A nanobody against a DUF2283 protein, mutation by mutation

The starting design is a nanobody that rests its CDR3 loop against the strands of a DUF2283 domain-containing protein, with CDR1 reaching nearby loops. Structures and outcomes alike are computer predictions, unconfirmed by experiment.

Target sequence: MKTVSLQITYRKGKPFAAYIYLSRRNGQKSVRTEAISEDFLIDYAQDETPLGIEIVSPGMVSIDEIQAVFDRLRISRPPRIELEPLKAA

Starting nanobody: EVQLVESGGGLVQPGGSLRLSCAASGFTKPIIYMSWVRQAPGKGLEWVATINDDGSDIDYVDSVKGRFTISRDNAKKSLYLQMNSLRAEDTAVYYCAKEVSFKPFGYYRGQGTLVTVSS

Folding the sequences together gives this model.
């Protein structure tokens, strides 16, 4: 079973933004957002569980950079195939 | 480090005009979409207008269409809002925002500039 879900927003036929939904338990909701760089925002639950990663400009980041965010959050990297839709830009 | 600074607010009579400005600094990457949002006294944030980098994608909330014009100057990293035919309900603190798609009122906002429309 997947632990992440990827949503891509398009404008004028190009990826404009993307969001990776991380595993959440007990119906947790985002209560805090941290910008770890210009490229990535992290949404956190009340207990500091990371709930989602916003990719501000998908065309400006590599899959390796995205996977480094997972390392920083101390959660397992998704398989690269789960991130391949971002490279369609 | 990153900053958005709004200016141009003030007191104006109904039917009057104001031009708001916003200066962006500290961003190292292109800002594709910028927006104006506003907060009326005692109310929540309301999106007002959005413009992309080349001006090919511009939109407004219905209540300001035909009265407000958003524009930008990429060389000056500046955003503008020309407000004509102002009404009392336009009274609000106006914020310049860099659009972040999953934060609909902009994660990066300035301190705001107050517009008061009153007789």
């Amino acid at each position: 079973m997947k632990t992440v879900s990827l949503q891509i927003t398009y404008r004028k036929g190009k990826p404009f933004a993307a969001y990776i939904y991380l595993s959440r338990r007990n119906g947790q909701k985002s209560v805090r957002t941290e910008a770890i760089s210009e490229d990535f925002l992290i949404d956190y639950a009340q207990d500091e569980t990371p709930l989602g990663i916003e990719i501000v400009s998908p065309g400006m980041v590599s899959i390796d950079e995205i996977q480094a965010v997972f390392d920083r959050l101390r959660i397992s990297r998704p398989p690269r195939i789960e991130l391949e839709p971002l490279k369609a830009a | 480090e990153v900053q958005l600074v709004e200016s141009g607010g003030g007191l104006v009579q109904p039917g009057g005009s104001l031009r708001l400005s916003c200066a962006a600094s500290g961003f190292t990457k292109p800002i594709i979409y910028m927006s104006w949002v506003r907060q009326a006294p005692g109310k929540g944030l309301e999106w007002v207008a959005t413009i992309n980098d080349d001006g090919s994608d511009i939109d407004y909330v219905d209540s300001v269409k035909g009265r407000f014009t958003i524009s930008r100057d990429n060389a000056k990293k500046s955003l503008y809002l020309q407000m004509n035919s102002l009404r009392a309900e336009d009274t609000a603190v106006y914020y310049c925002a860099k659009e972040v798609s999953f934060k609909p009122f902009g994660y990066y906002r300035g301190q705001g500039t107050l517009v008061t429309v009153s007789s």

Numbering runs sequentially along each chain, without an antibody scheme. In CDR1, Thr28 and Lys29 meet the target's acidic Glu38 and Asp39. In CDR3, Val100, Ser101 and Phe102 gather around target Glu54, while Lys103 and Tyr107 lie against target Leu41. Each trial mutates the current lead, the best nanobody so far.

How would K29L/K103H/Y107K change the interaction? Lys29 and Lys103 form salt bridges with target Asp39 and Asp43, and Tyr107 covers target Thr33, Ala35 and Leu41. It is predicted to weaken it, so the start stays. No reliable pose emerges. Lost charge pairing or aromatic packing could be responsible, but this trial cannot separate them.

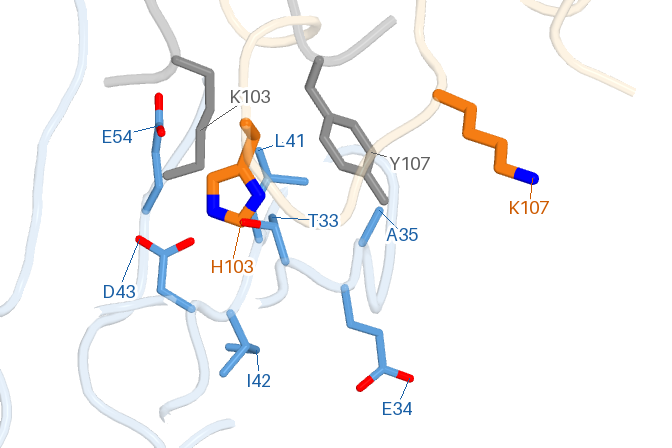
K103H and Y107K laid onto the earlier pose near target Thr33, Leu41 and Asp43, with old side chains gray, new ones orange and target residues blue. Throughout, dashed lines are the polar contacts of just the one model drawn; the description keeps to bonds found in a majority of the models.

If the current lead acquires V100Y/F102Y, which way does binding move? Val100 touches target Glu54 and Val56, while Phe102 contacts a target patch including Ala17, Tyr19 and Glu54. Predicted binding stays about flat, and neither mutation is kept. Tyr100 additionally reaches target Leu41. Tyr102 gains a hydrogen bond to target Thr9 but loses its backbone bond to Glu54, perhaps an even trade.

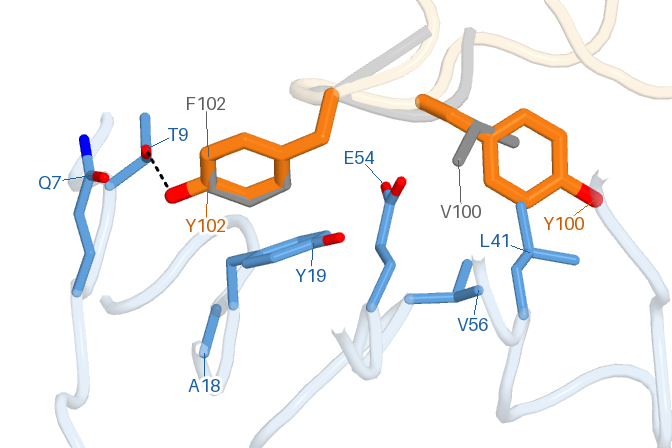
V100Y and F102Y near target Thr9, Tyr19, Leu41 and Glu54.

Should G26N go into an affinity-maturation round? Gly26 only grazes target Glu38. It is optional, since predicted binding seems unaffected, and the lead stands. Asn26 cannot be placed with confidence, but a position so peripheral may have little influence.

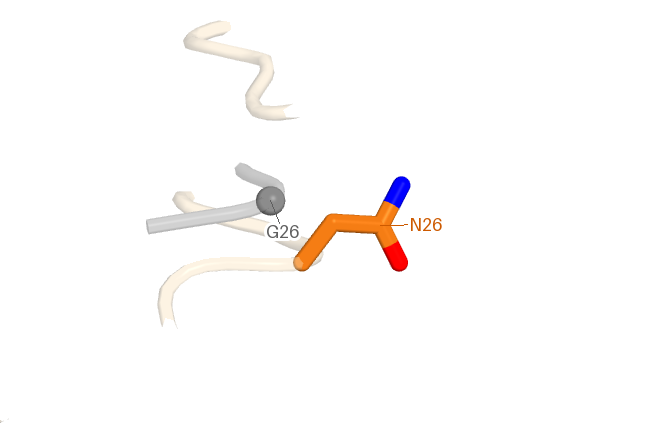
G26N, with no target residue close enough to draw.

What would K29L do alone? Besides pairing with target Asp39, Lys29 makes a backbone hydrogen bond to target Glu38. The modelled interaction weakens, and the mutation is dropped. Leucine may be a poor partner for this acidic loop in the starting design, though the pose is too uncertain to show why.

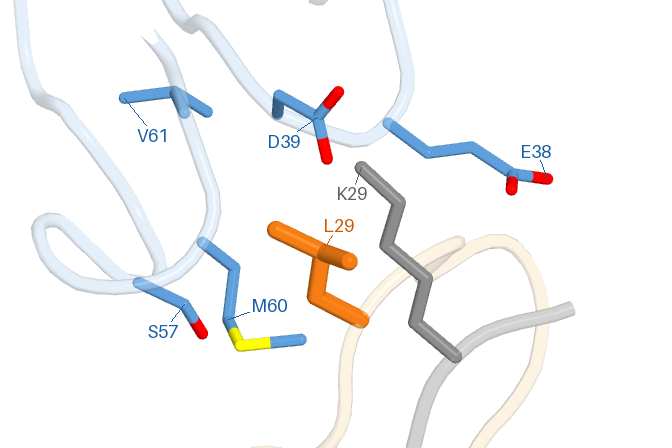
K29L near target Glu38, Asp39 and Met60.

Where would binding go with F102W/Y107F? Phe102 lies against the patch around target Tyr19, and Tyr107 against target Thr33, Ala35 and Leu41. Probably nowhere, according to the prediction, so the lead is unchanged. Both new rings keep their predecessors' contacts, suggesting that these aromatics do much the same job.

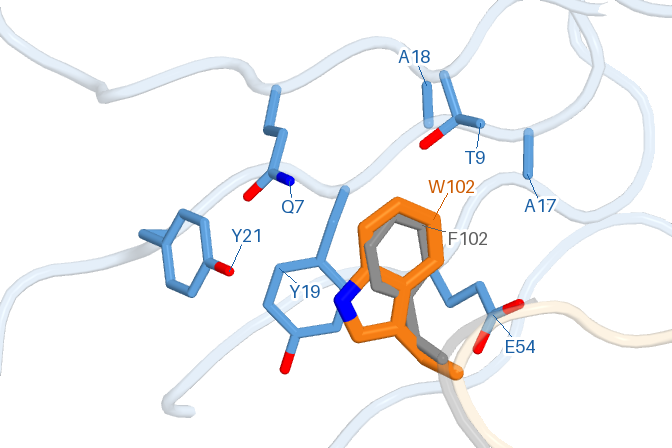
F102W near target Gln7, Ala17, Tyr19 and Glu54.

Does V100T/S101L belong in the design? Val100 rests on target Glu54 and Val56, while Ser101 touches target Phe16 and makes a backbone hydrogen bond to Glu54. Yes, predicted binding improves greatly, and this becomes the current lead.

Leu101 keeps serine's contacts and adds packing against target Thr9, Ala17 and Glu54, while Thr100 sits on target Leu41 and Val56. Elsewhere, the binder's Asp54 pairs with target Lys14, and its Phe102 gives up some packing. Leucine plausibly fills a largely nonpolar space that serine leaves open, though the gain belongs to the pair.

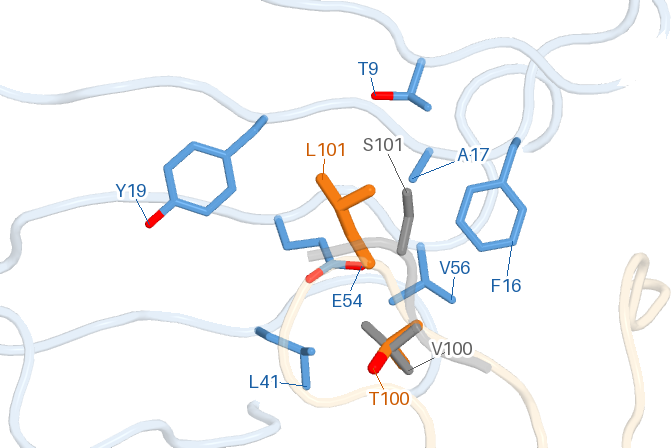
V100T and S101L among target Thr9, Phe16, Ala17, Leu41 and Val56.

How would D54S/L101V affect the interaction? The binder's Asp54 has a salt bridge to target Lys14, and Leu101 spans target Thr9, Phe16, Ala17 and Glu54. It is predicted to weaken it sharply, and both mutations are discarded. Ser54 holds no lasting contact, and Val101 no longer packs against target Thr9 or Glu54. The missing charge and the shorter reach may both contribute.

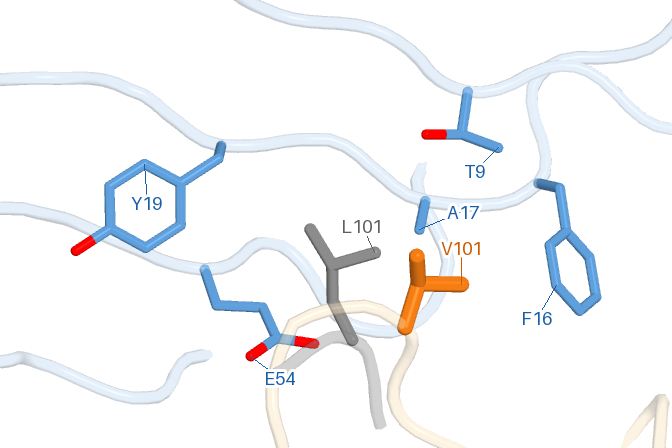
L101V near target Thr9, Phe16 and Ala17.

Suppose the lead acquires F102R: which way does binding move? Phe102 now leans only on target Tyr19. Upward, the prediction says, and Arg102 is carried forward. It forms a salt bridge with target Asp43 and a backbone hydrogen bond to target Glu54. A long, positive side chain seems to exploit this acidic spot in a way the aromatic rings cannot.

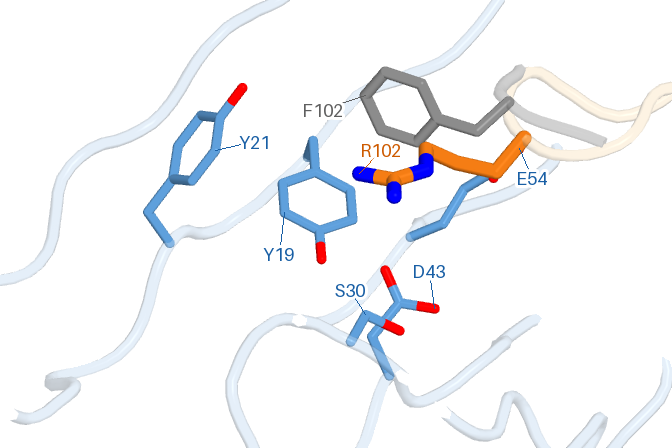
F102R near target Tyr19, Asp43 and Glu54.

Should K29R/I32L/Y107P be included? Lys29 bridges to target Asp39 and Glu65, Ile32 brushes target Ser57 and Met60, and Tyr107 contacts target Thr33 and Leu41. Yes, it appears to boost predicted binding and becomes the current lead.

Arg29 preserves lysine's contacts, Leu32 skims target Pro15 and Phe16, and Pro107 rests on target Ala35 and Leu41. The binder's Leu101 also reaches target Tyr19. Proline might stiffen CDR3 in a useful shape, but no single mutation can take the credit.

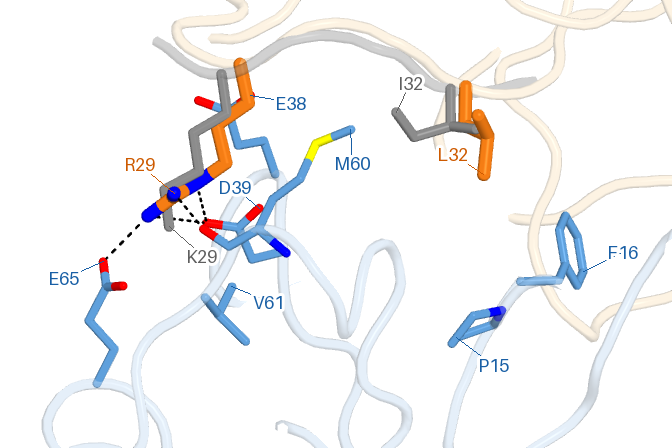
K29R and I32L with target Pro15, Phe16, Asp39, Met60 and Glu65.

What would E99G/L101S do to the interaction? Glu99 pairs with target Arg11 and touches Phe16, while Leu101 nestles among target Thr9, Phe16, Ala17, Tyr19 and Glu54. The computed interaction is far weaker, so the lead holds. Gly99 has no stable contact, and Ser101 retains only target Phe16. The likely cost is a salt bridge and much nonpolar packing, and glycine may also loosen the loop.

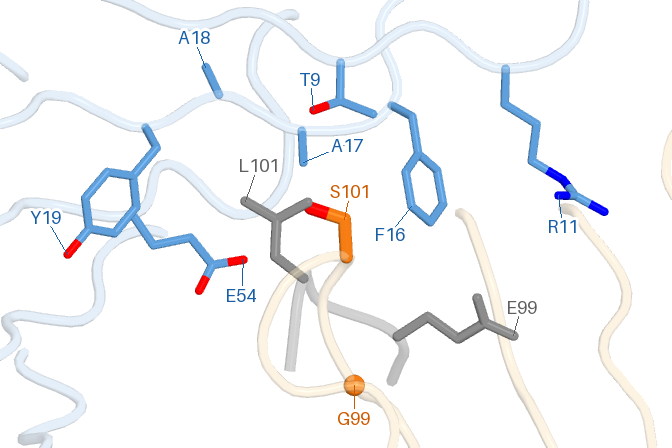
E99G and L101S near target Arg11, Phe16 and Tyr19.

Which direction would binding take with L101H alone? It replaces the leucine lying between target Thr9, Phe16, Ala17, Tyr19 and Glu54. Steeply downward in the prediction, and leucine stays. His101 keeps the backbone bond to target Glu54 but packs only against Ala17. This isolates position 101, and together with the serine and valine variants it suggests that the site needs both leucine's reach and its nonpolar surface.

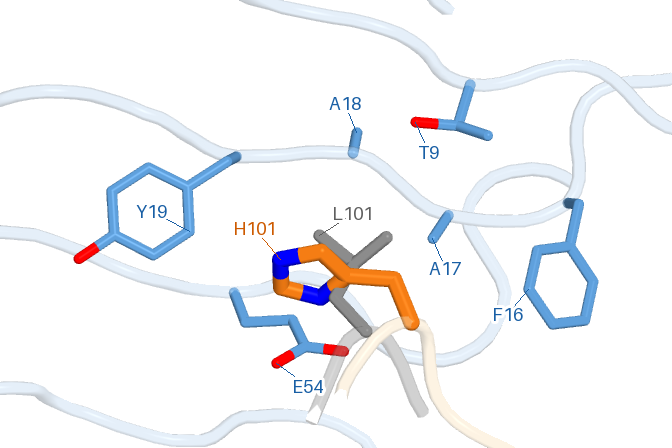
L101H among target Thr9, Phe16, Ala17 and Tyr19.

Is T28R/P30A/R102N worth adding? Thr28 hydrogen-bonds to target Glu38, Pro30 rests on target Met60, and Arg102 now pairs with both Asp43 and Glu54 of the target. No, it is expected to undermine binding badly. Arg28 gains salt bridges to target Glu38 and Asp39, but Ala30 hardly reaches Met60 and Asn102 finds no steady partner. Losing Arg102 is a plausible cause, although this trial does not isolate it.

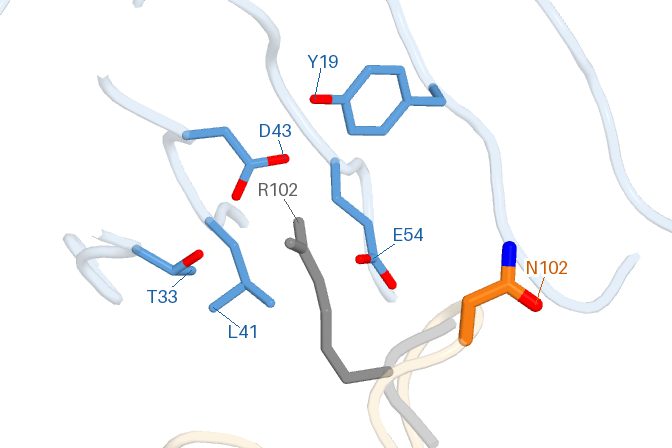
R102N near target Thr33, Asp43 and Glu54.

How would Y108R alter the interaction? Tyr108 lies across target Ala35, Glu38, Leu41 and Val56 and hydrogen-bonds to the backbone of target Ser37. It is predicted to weaken it greatly and is set aside. Arg108 keeps the hydrogen bond but loses the packing, which suggests that the ring's broad contact with a mostly nonpolar surface is what counts.

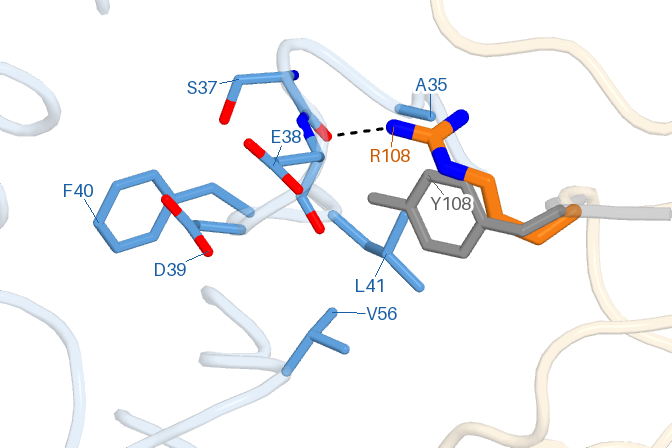
Y108R near target Ala35, Ser37, Leu41 and Val56.

If the lead takes on R29Y, where does binding go? Arg29 forms salt bridges with target Asp39 and Glu65 and also contacts target Glu38 and Met60. Predicted binding stays roughly level, and arginine remains. Tyr29 makes no persistent contact, so the local picture does not explain the result. There may be compensation elsewhere, as the binder's Thr28 reaches target Met60 and its Lys98 pairs with target Glu38.

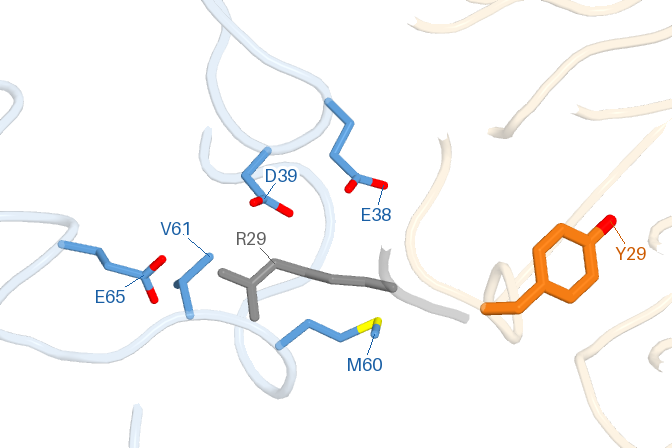
R29Y near target Glu38, Asp39, Met60 and Glu65.

Should R29Y/T100I go forward? Arg29 holds target Asp39 and Glu65, and Thr100 sits against target Leu41 and Val56. No, predicted binding falls a long way, and there is no dependable pose. Since R29Y alone changes little, suspicion falls on T100I, at least alongside Tyr29. Bulk alone is a doubtful explanation, because an earlier variant tolerates tyrosine at position 100.

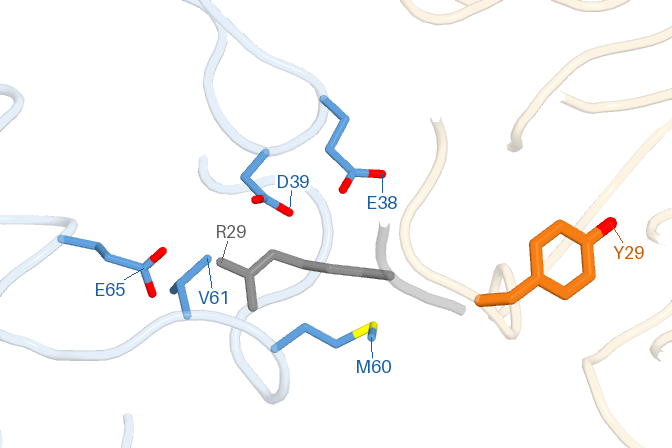
R29Y from the R29Y/T100I variant, near target Asp39, Met60 and Glu65.

How would F27S/E99D/R102S change the interaction? Phe27 leans on target Glu38, Glu99 pairs with target Arg11, and Arg102 with target Asp43 and Glu54. The modelled interaction is much weaker, and the lead is retained. Ser27 hydrogen-bonds to target Glu38, Asp99 keeps glutamate's contacts, and Ser102 hydrogen-bonds to target Glu54 without replacing the salt bridges. The lost positive charge is again a reasonable suspect, though the other mutations may contribute.

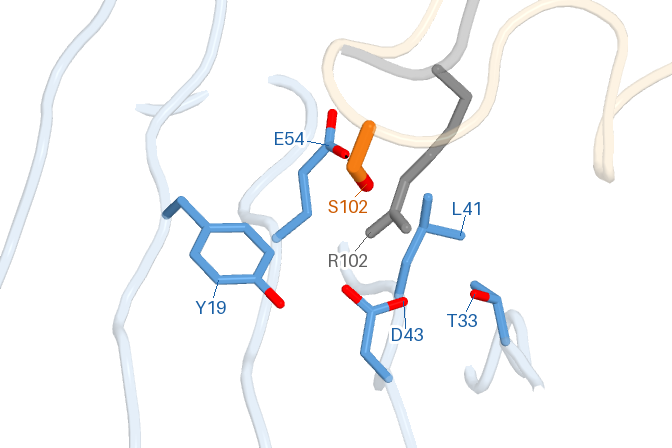
R102S near target Leu41, Asp43 and Glu54.

The best design overall carries K29R/I32L/V100T/S101L/F102R/Y107P. It is predicted to bind far better than the start, with a confidently modelled interface.

Its sequence: EVQLVESGGGLVQPGGSLRLSCAASGFTRPILYMSWVRQAPGKGLEWVATINDDGSDIDYVDSVKGRFTISRDNAKKSLYLQMNSLRAEDTAVYYCAKETLRKPFGPYRGQGTLVTVSS

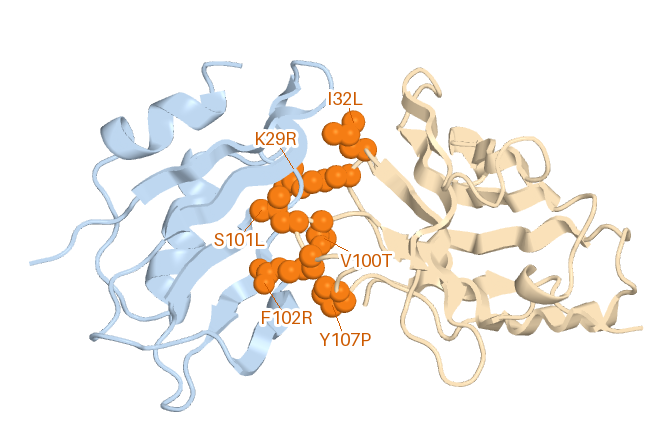
The whole final complex, with the target pale blue, the binder pale orange and side chains that differ from the start as orange spheres.

The predictions favor a CDR3 that combines nonpolar packing with well-placed charge. They want leucine at 101 against target Phe16, Ala17 and Tyr19, arginine at 102 for target Asp43 and Glu54, and tyrosine at 108 over target Ala35, Leu41 and Val56. Less direct evidence supports an acidic residue at 99 facing target Arg11, threonine at 100 and proline at 107. CDR1 meets the target's acidic loop, where lysine or arginine fits position 29, although tyrosine is tolerated in the improved design.

The same predictions argue against short or polar side chains at 101, small neutral ones at 102, arginine at 108, leucine at 29 and probably isoleucine at 100. Exchanging one aromatic for another at 102 or 107 is expected to gain little.